A minibinder against a Micrococcales ester cyclase

The target was an ester cyclase from Micrococcales, possibly a single domain of the full protein. Its site combined a largely hydrophobic surface, bordering loops with accessible backbone, and a strand available for pairing.

Target sequence: MGDADDLREAYGRFIAALEANDADALAAIVSPDIVDHDALPGQAPGREGVVRWMRGMHAGLSDLSGVVEDTVVEGDKIASRITWRGTHVGSFLGLPATGKSVSLGSMHLLRFENGLATDWWGVPDLYGALTRLGATFELPPA

Starting binder, 89 residues: MDEELEKEFEEKFLKIAEDLDEEDSFFARLFFWFLKKEAAQMPTDGKIKVVIPNNDRKFEFWFDPKDKADIAKVALKFAEFRLEIERER

Structure prediction before any mutation:
Amino acid sequence: MGDADDLREAYGRFIAALEANDADALAAIVSPDIVDHDALPGQAPGREGVVRWMRGMHAGLSDLSGVVEDTVVEGDKIASRITWRGTHVGSFLGLPATGKSVSLGSMHLLRFENGLATDWWGVPDLYGALTRLGATFELPPA
Amino acid sequence: MDEELEKEFEEKFLKIAEDLDEEDSFFARLFFWFLKKEAAQMPTDGKIKVVIPNNDRKFEFWFDPKDKADIAKVALKFAEFRLEIERER
Repeated sequence: MGDADDLREAYGRFIAALEANDADALAAIVSPDIVDHDALPGQAPGREGVVRWMRGMHAGLSDLSGVVEDTVVEGDKIASRITWRGTHVGSFLGLPATGKSVSLGSMHLLRFENGLATDWWGVPDLYGALTRLGATFELPPA
Repeated sequence: MDEELEKEFEEKFLKIAEDLDEEDSFFARLFFWFLKKEAAQMPTDGKIKVVIPNNDRKFEFWFDPKDKADIAKVALKFAEFRLEIERER
């Protein structure tokens, strides 16, 4: 799978599996030995870590969806600009529940090999999300 | 010395994170990730204060975002804050 259309289709299946909280679908598109280059502290290695990350997102945000805004394909890699959305019905990083939609812009880069994702980089805009939900970051007086 | 303190705080963080319920554990780890990746890039020469409100309570803490041990300490303190709230239920 080296055609740009093939990579976009594989990426679409990856996002759909995450949205559906579907570990079996994820196993069909993610290598067992995938490297998450931006893994959370203590995240299990390989595909197990990606599955647990998926489970964590769904535990925190109901009705999770990923809107793929744009993609760029070069060789065996696909970069995407994506907006994750979910419903905030419990605490979120200690912030009060709002009952409203929460959106999180993110950049992802994935490398595919033989139809399976083998490398994942992710950069979510957590500063933006945190400040919009009421967190503050204060500098000392000059 | 900073490396030894960072490791100690991170190990304590991971232990607390395992005691949190699934939602709090995930978001405590995501907050730690944010501190390491985004807060560390803030254009400051000194400490900054993070304030995370929680209804009538708040988590607030001064830290040096360029100090990896301080970042791990803030993450640990946040995880402890969440665990305290869970145990009060």

The binder laid its second helix across the site, with F26, L30, W33 and F34 against a patch that included target L40, W53, L126 and Y127. Its first strand paired with the backbone of target T136 and E138. All structures here were computed models, and all binding outcomes were predicted from them rather than measured. Each step mutated the best design so far, called the parent.

1. E23→S and K49→L were made together. Binder E23, in the second helix, only grazed target A59, G60, G90 and S91, while K49, in the first strand, made a backbone hydrogen bond and a salt bridge with target E138. Predicted binding was about the same, and the parent stayed. S23 touched A59 and bonded to the S91 backbone. L49 kept the strand pairing without the salt bridge, so that bridge was perhaps dispensable, or its loss was offset.

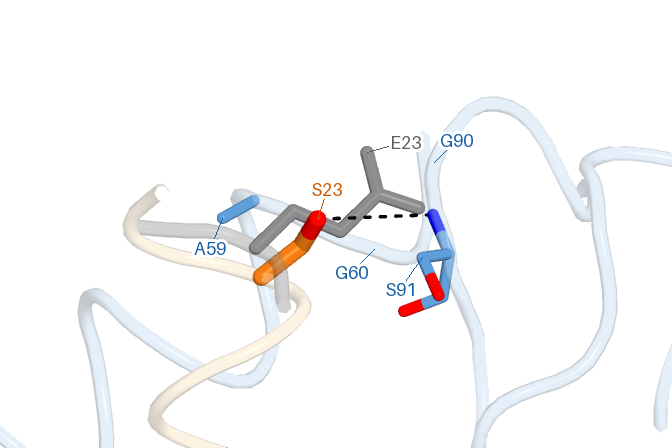
E23→S near target A59, G60, G90 and S91, with the old side chain gray, the new one orange and target residues blue. In every panel, a dashed line is a polar contact in that particular model; the text counts only contacts that most of the models share.

2. L30→V shortened a second-helix side chain that rested on target L126. The mutation was expected neither to help nor to hurt, and was dropped. Valine still reached L126 and also met target L40 and L93, suggesting that a smaller hydrophobic group could serve here.

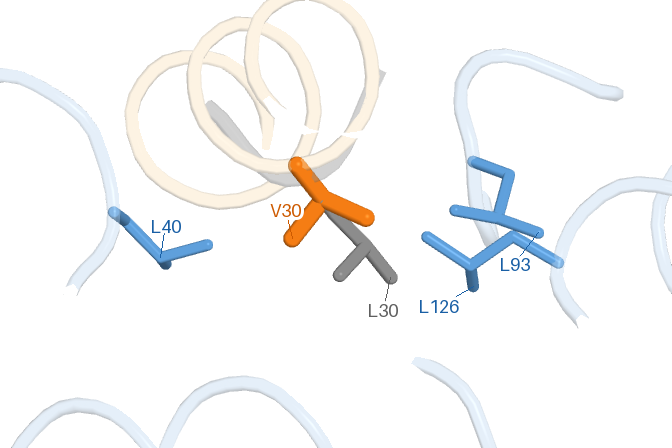
L30→V among target L40, L93 and L126.

3. R29→K altered the adjacent binder residue, which lay against target L40 and hydrogen-bonded to the P41 backbone. The variant was predicted to bind much like the parent, which was retained. Lysine kept the L40 contact without the hydrogen bond, so that bond probably contributed little.

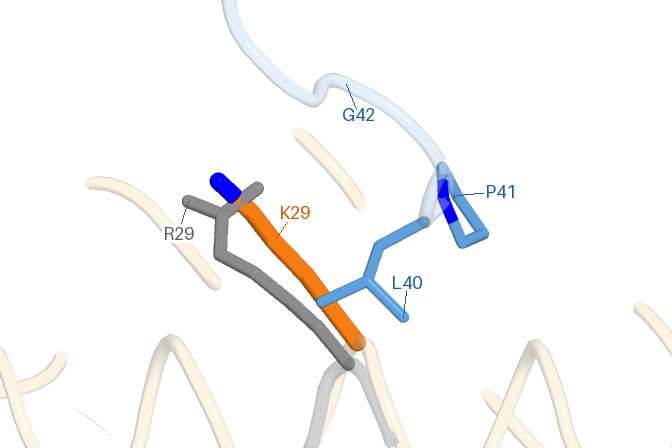
R29→K beside target L40, P41 and G42.

4. F26→M was paired with M42→F. Binder F26 sat against target L40, W53, G56 and M57, and M42, in the loop after the second helix, against Y127 and F137. The prediction hardly moved, and neither mutation was kept. Both replacements touched the same partners as before, consistent with patches that accepted either aromatic or flexible hydrophobic groups.

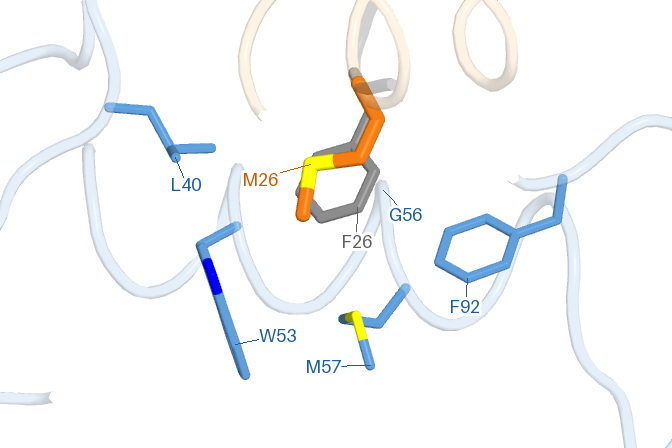
F26→M with target L40, W53, G56 and M57.

5. D19→E came with E38→Q. Binder D19, in the first helix, had no stable target contact. E38, in the second, bonded to the backbone of target L126 and Y127 but lay near the like-charged D125. No real change in binding was predicted, so the parent stood. E19 remained off the interface, and Q38 bonded instead to the target P124 backbone. Relief of the repulsion may have been cancelled by losing the original hydrogen bonds.

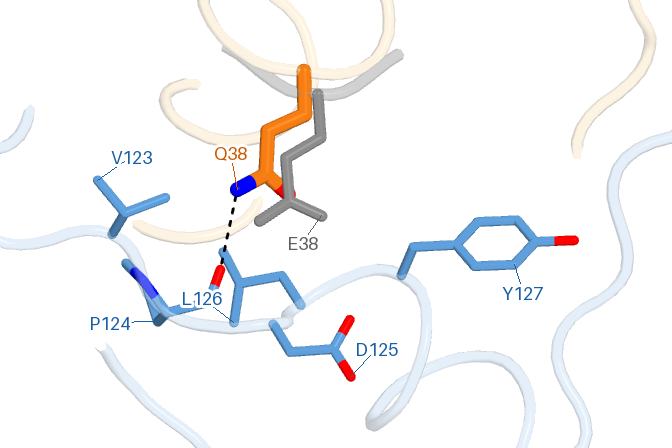
E38→Q near target P124, D125, L126 and Y127.

6. V51→A trimmed a first-strand residue whose backbone paired with target T136. Affinity was predicted to be essentially unchanged, and valine stayed. Alanine preserved the pairing, as one might expect of an interaction made by the main chain.

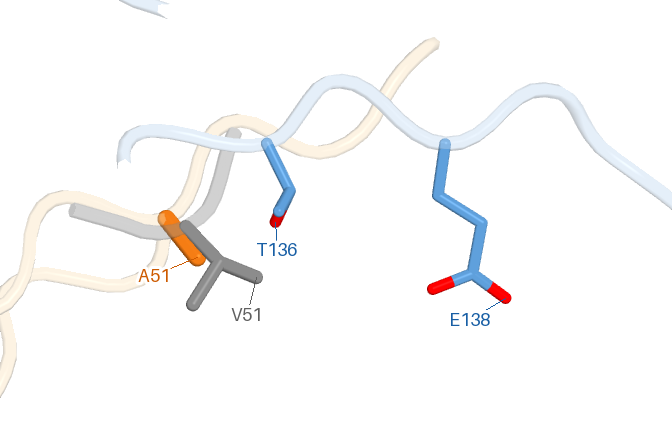
V51→A alongside target T136 and E138.

7. F27→I was combined with R82→L. Binder F27, in the second helix, contacted target G60, F92 and L93, while R82, in the third, bonded to S91 and leaned on G94. The pair was expected to make little difference and was set aside. I27 still met F92 and L93, whereas L82 made no lasting contact. Apparently neither the ring nor the arginine was essential in this parent.

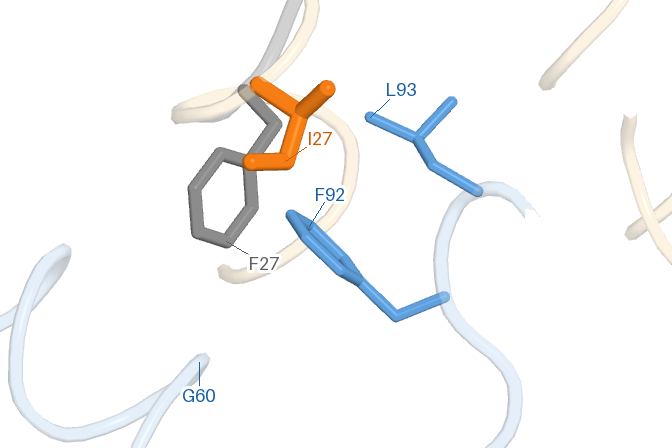
F27→I with target G60, F92 and L93.

8. E23→D took a methylene out of the binder glutamate that skirted target A59, G60, G90 and S91. This design was predicted to bind more tightly and became the parent. D23 settled against A59 and formed a salt bridge with target R52. Binder E22 also bridged to R52, and F26 packed against it, although a few contacts elsewhere were lost. The shorter acid probably let the start of the helix engage this arginine, which S23 had not done in step 1.

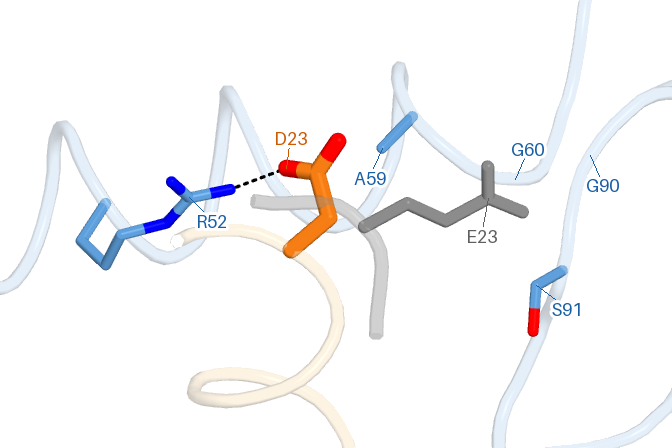
E23→D near target R52, A59, G60 and S91.

9. E22→G and K49→L were introduced into the D23 parent. Binder E22 was salt-bridged to target R52, and K49 paired with and packed against E138. Weaker binding was predicted, and both were discarded. G22 lost hold of the target, while L49 kept its E138 contacts. The glycine was the likelier cause, since it removed a charge partner and tends to destabilize helices, but it was not tested alone.

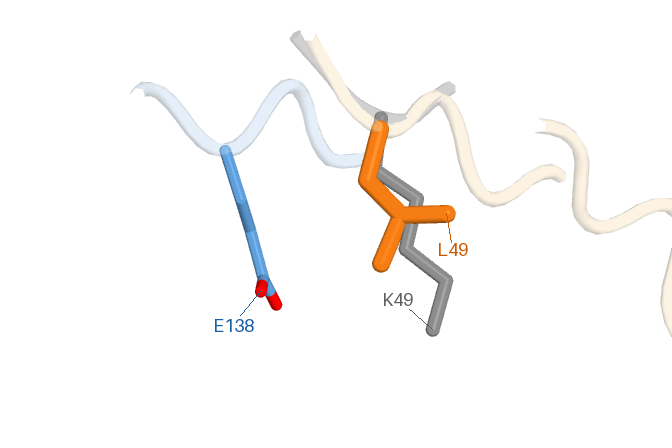
K49→L opposite target E138.

10. V51→I was tried with R82→L. Binder V51 paired with target T136, and R82 now only rested on G94. The combination was expected to hurt and was not kept. I51 retained the pairing and added contact with target E138, but L82 disengaged and binder E22 and F26 left target R52. R82→L had been tolerated in step 7, with another partner and parent, so the cost could not be assigned to either mutation.

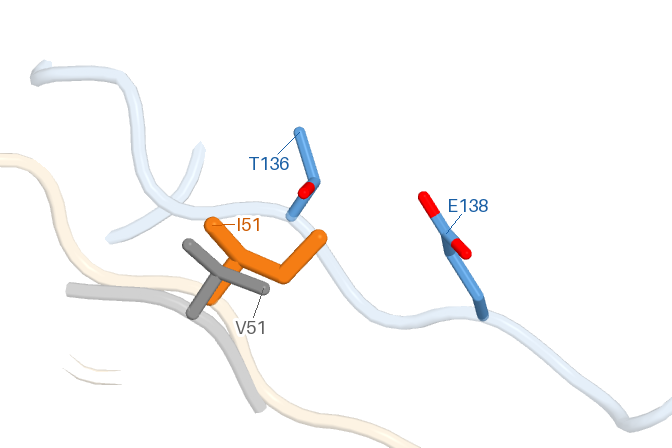
V51→I alongside target T136 and E138.

11. F31→L replaced a second-helix ring that merely brushed target L93. The variant was predicted to bind more weakly, leaving the parent in place. L31 made only glancing contact with target L130, and binder E22 and F26 again lost R52. The local contacts did not explain the result; the ring may have helped position the helix within the binder.

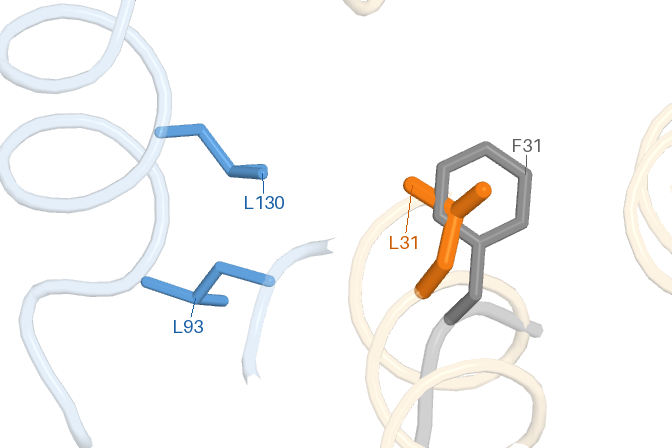
F31→L near target L93 and L130.

12. F27→L was accompanied by T44→I. Binder F27 now lay on target S91, F92 and L93, and the loop residue T44 scarcely reached L139. Together they were expected to hurt, and the parent was retained. L27 kept those partners and added target G94, and I44 packed against L139, yet binder E22 and F26 came away from R52. The added packing may not have repaid that loss.

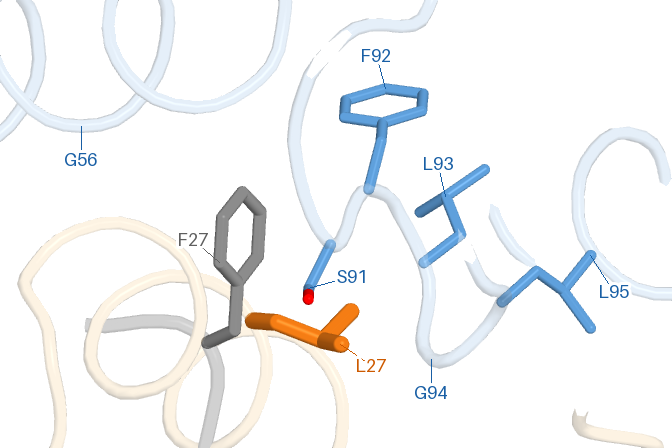
F27→L beside target S91, F92, L93 and G94.

13. V50→I enlarged a first-strand side chain lying against target F137. Predicted binding stayed level, and the mutation was not adopted. Isoleucine met the same ring, so the extra methyl group seemed to fit without finding anything new.

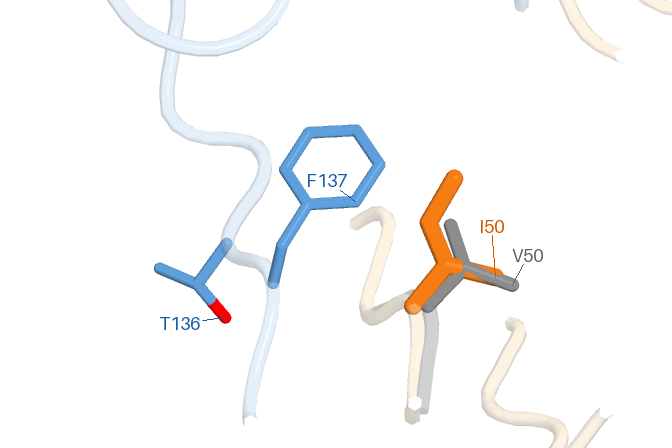
V50→I with target T136 and F137.

14. N54→V changed a first-strand residue that hydrogen-bonded to the target G94 backbone and touched P96. The prediction was for weaker binding, so asparagine stayed. Valine hardly reached either residue, and binder R82 also slipped off G94. A branched, nonpolar side chain probably suited this loop less well. The hydrogen bond was unlikely to be the whole explanation, since it had vanished in step 5 at no net cost.

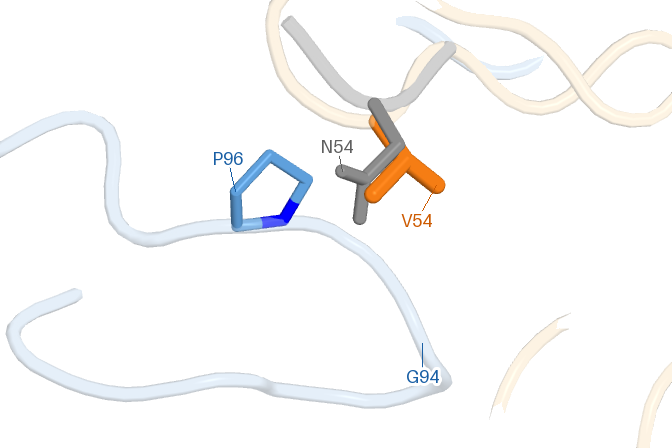
N54→V near target G94 and P96.

15. F34→P substituted the second-helix residue that nestled among target L126, Y127, L130 and F137. This design was predicted to bind far more weakly and was rejected. The complex could not be modelled reliably, leaving no new contacts to interpret. Proline removed a large hydrophobic group and probably disrupted the helix as well, and the two effects could not be separated.

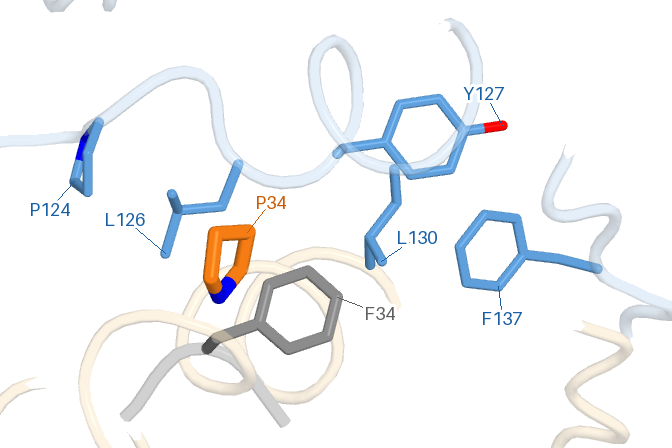
F34→P with target L126, Y127, L130 and F137.

16. E10→L and Q41→K altered the binder's first and second helices at positions with no persistent target contact. Their expected effect was negligible, and neither was carried forward. The new side chains also stayed clear of the target, which probably explained the indifference.

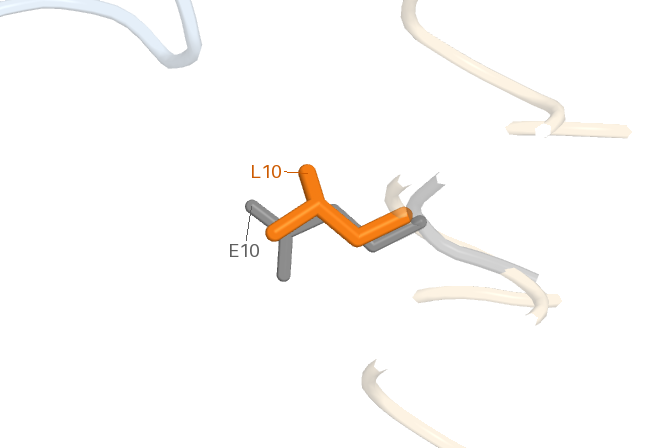
E10→L, with no target residue close enough to be drawn.

17. F32→L exchanged a second-helix ring that rested on target P41. The mutation was expected to hurt and was dropped. Leucine still touched P41, but binder E22 and F26 lost target R52. Aromatic rings often pack favorably against proline, and this one may also have helped set the angle of the helix.

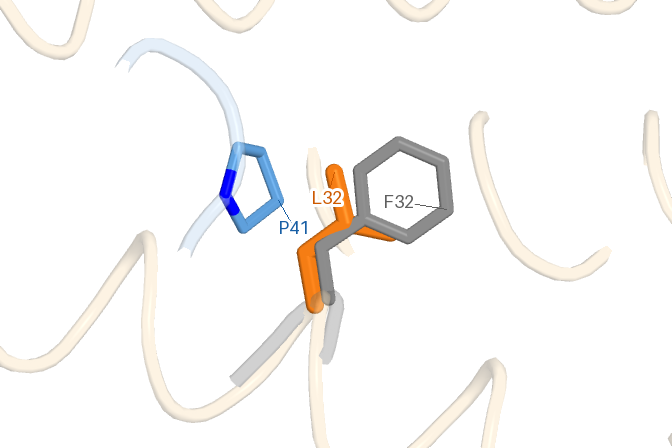
F32→L beside target P41.

18. F27→N was made with K37→H, both in the second helix. Binder F27 lay against target S91, F92 and L93, and K37 formed a salt bridge with D38. Tighter binding was predicted, and this design became the parent. N27 remained against F92 and L93 while hydrogen-bonding to the S91 side chain and the backbone of S91 and L93. H37 had no stable contact, and binder E22 kept its bridge to target R52. The amide probably satisfied polar groups in the loop that phenylalanine, isoleucine and leucine could not, although neither mutation was tested alone.

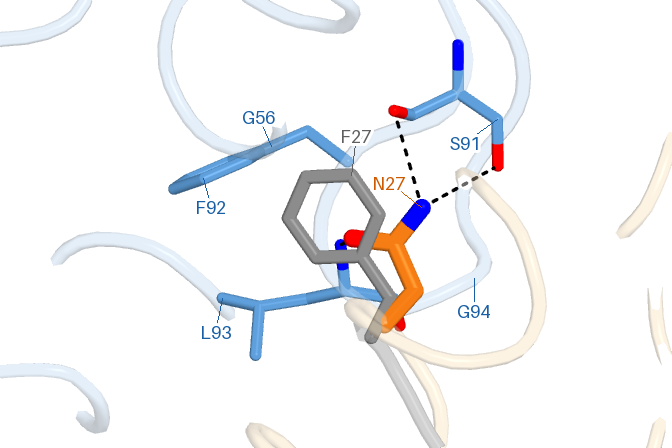
F27→N beside target S91, F92, L93 and G94.

The best design came from step 18. It carried E23→D, F27→N and K37→H, had a confidently modelled interface, and was predicted to bind more tightly than the start.

Final binder: MDEELEKEFEEKFLKIAEDLDEDDSFNARLFFWFLKHEAAQMPTDGKIKVVIPNNDRKFEFWFDPKDKADIAKVALKFAEFRLEIERER

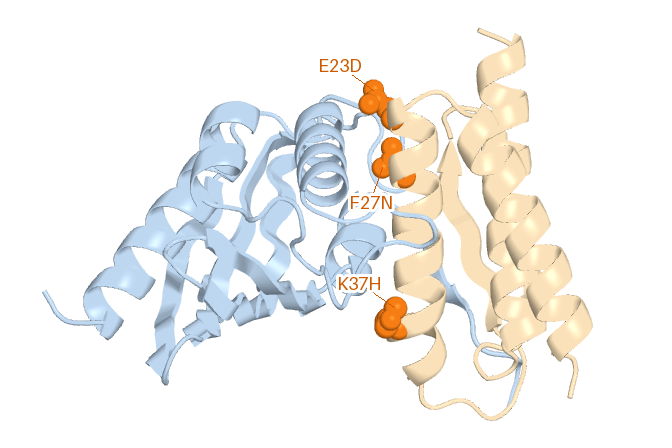
The final complex, with the target pale blue, the binder pale orange and the side chains from E23→D, F27→N and K37→H as orange spheres.

Overall, the predictions favored a helix with a hydrophobic face, comprising binder F26, L30, W33 and F34, laid over target L40, W53, L126 and their neighbors. Valine was tolerated at binder position 30, as were M26 and F42 together, while W33 was never varied. Beside the helix, binder positions 49 and 51 paired with the target strand through their backbones and seemed less particular about side chains, and position 50 accepted valine or isoleucine against target F137.

At the rim, the predictions favored well-placed polar groups: binder E22 and D23 near target R52, although only E22 retained the salt bridge in the final model, and asparagines at 27 (tested only with H37) and 54 along the target loop from S91 to P96. They argued against proline at binder position 34, leucine at 31 or 32, valine at 54 and probably glycine at 22. Extra hydrophobic contact brought no predicted gain by itself, and most designs predicted to bind more weakly had lost the salt bridge between binder E22 and target R52.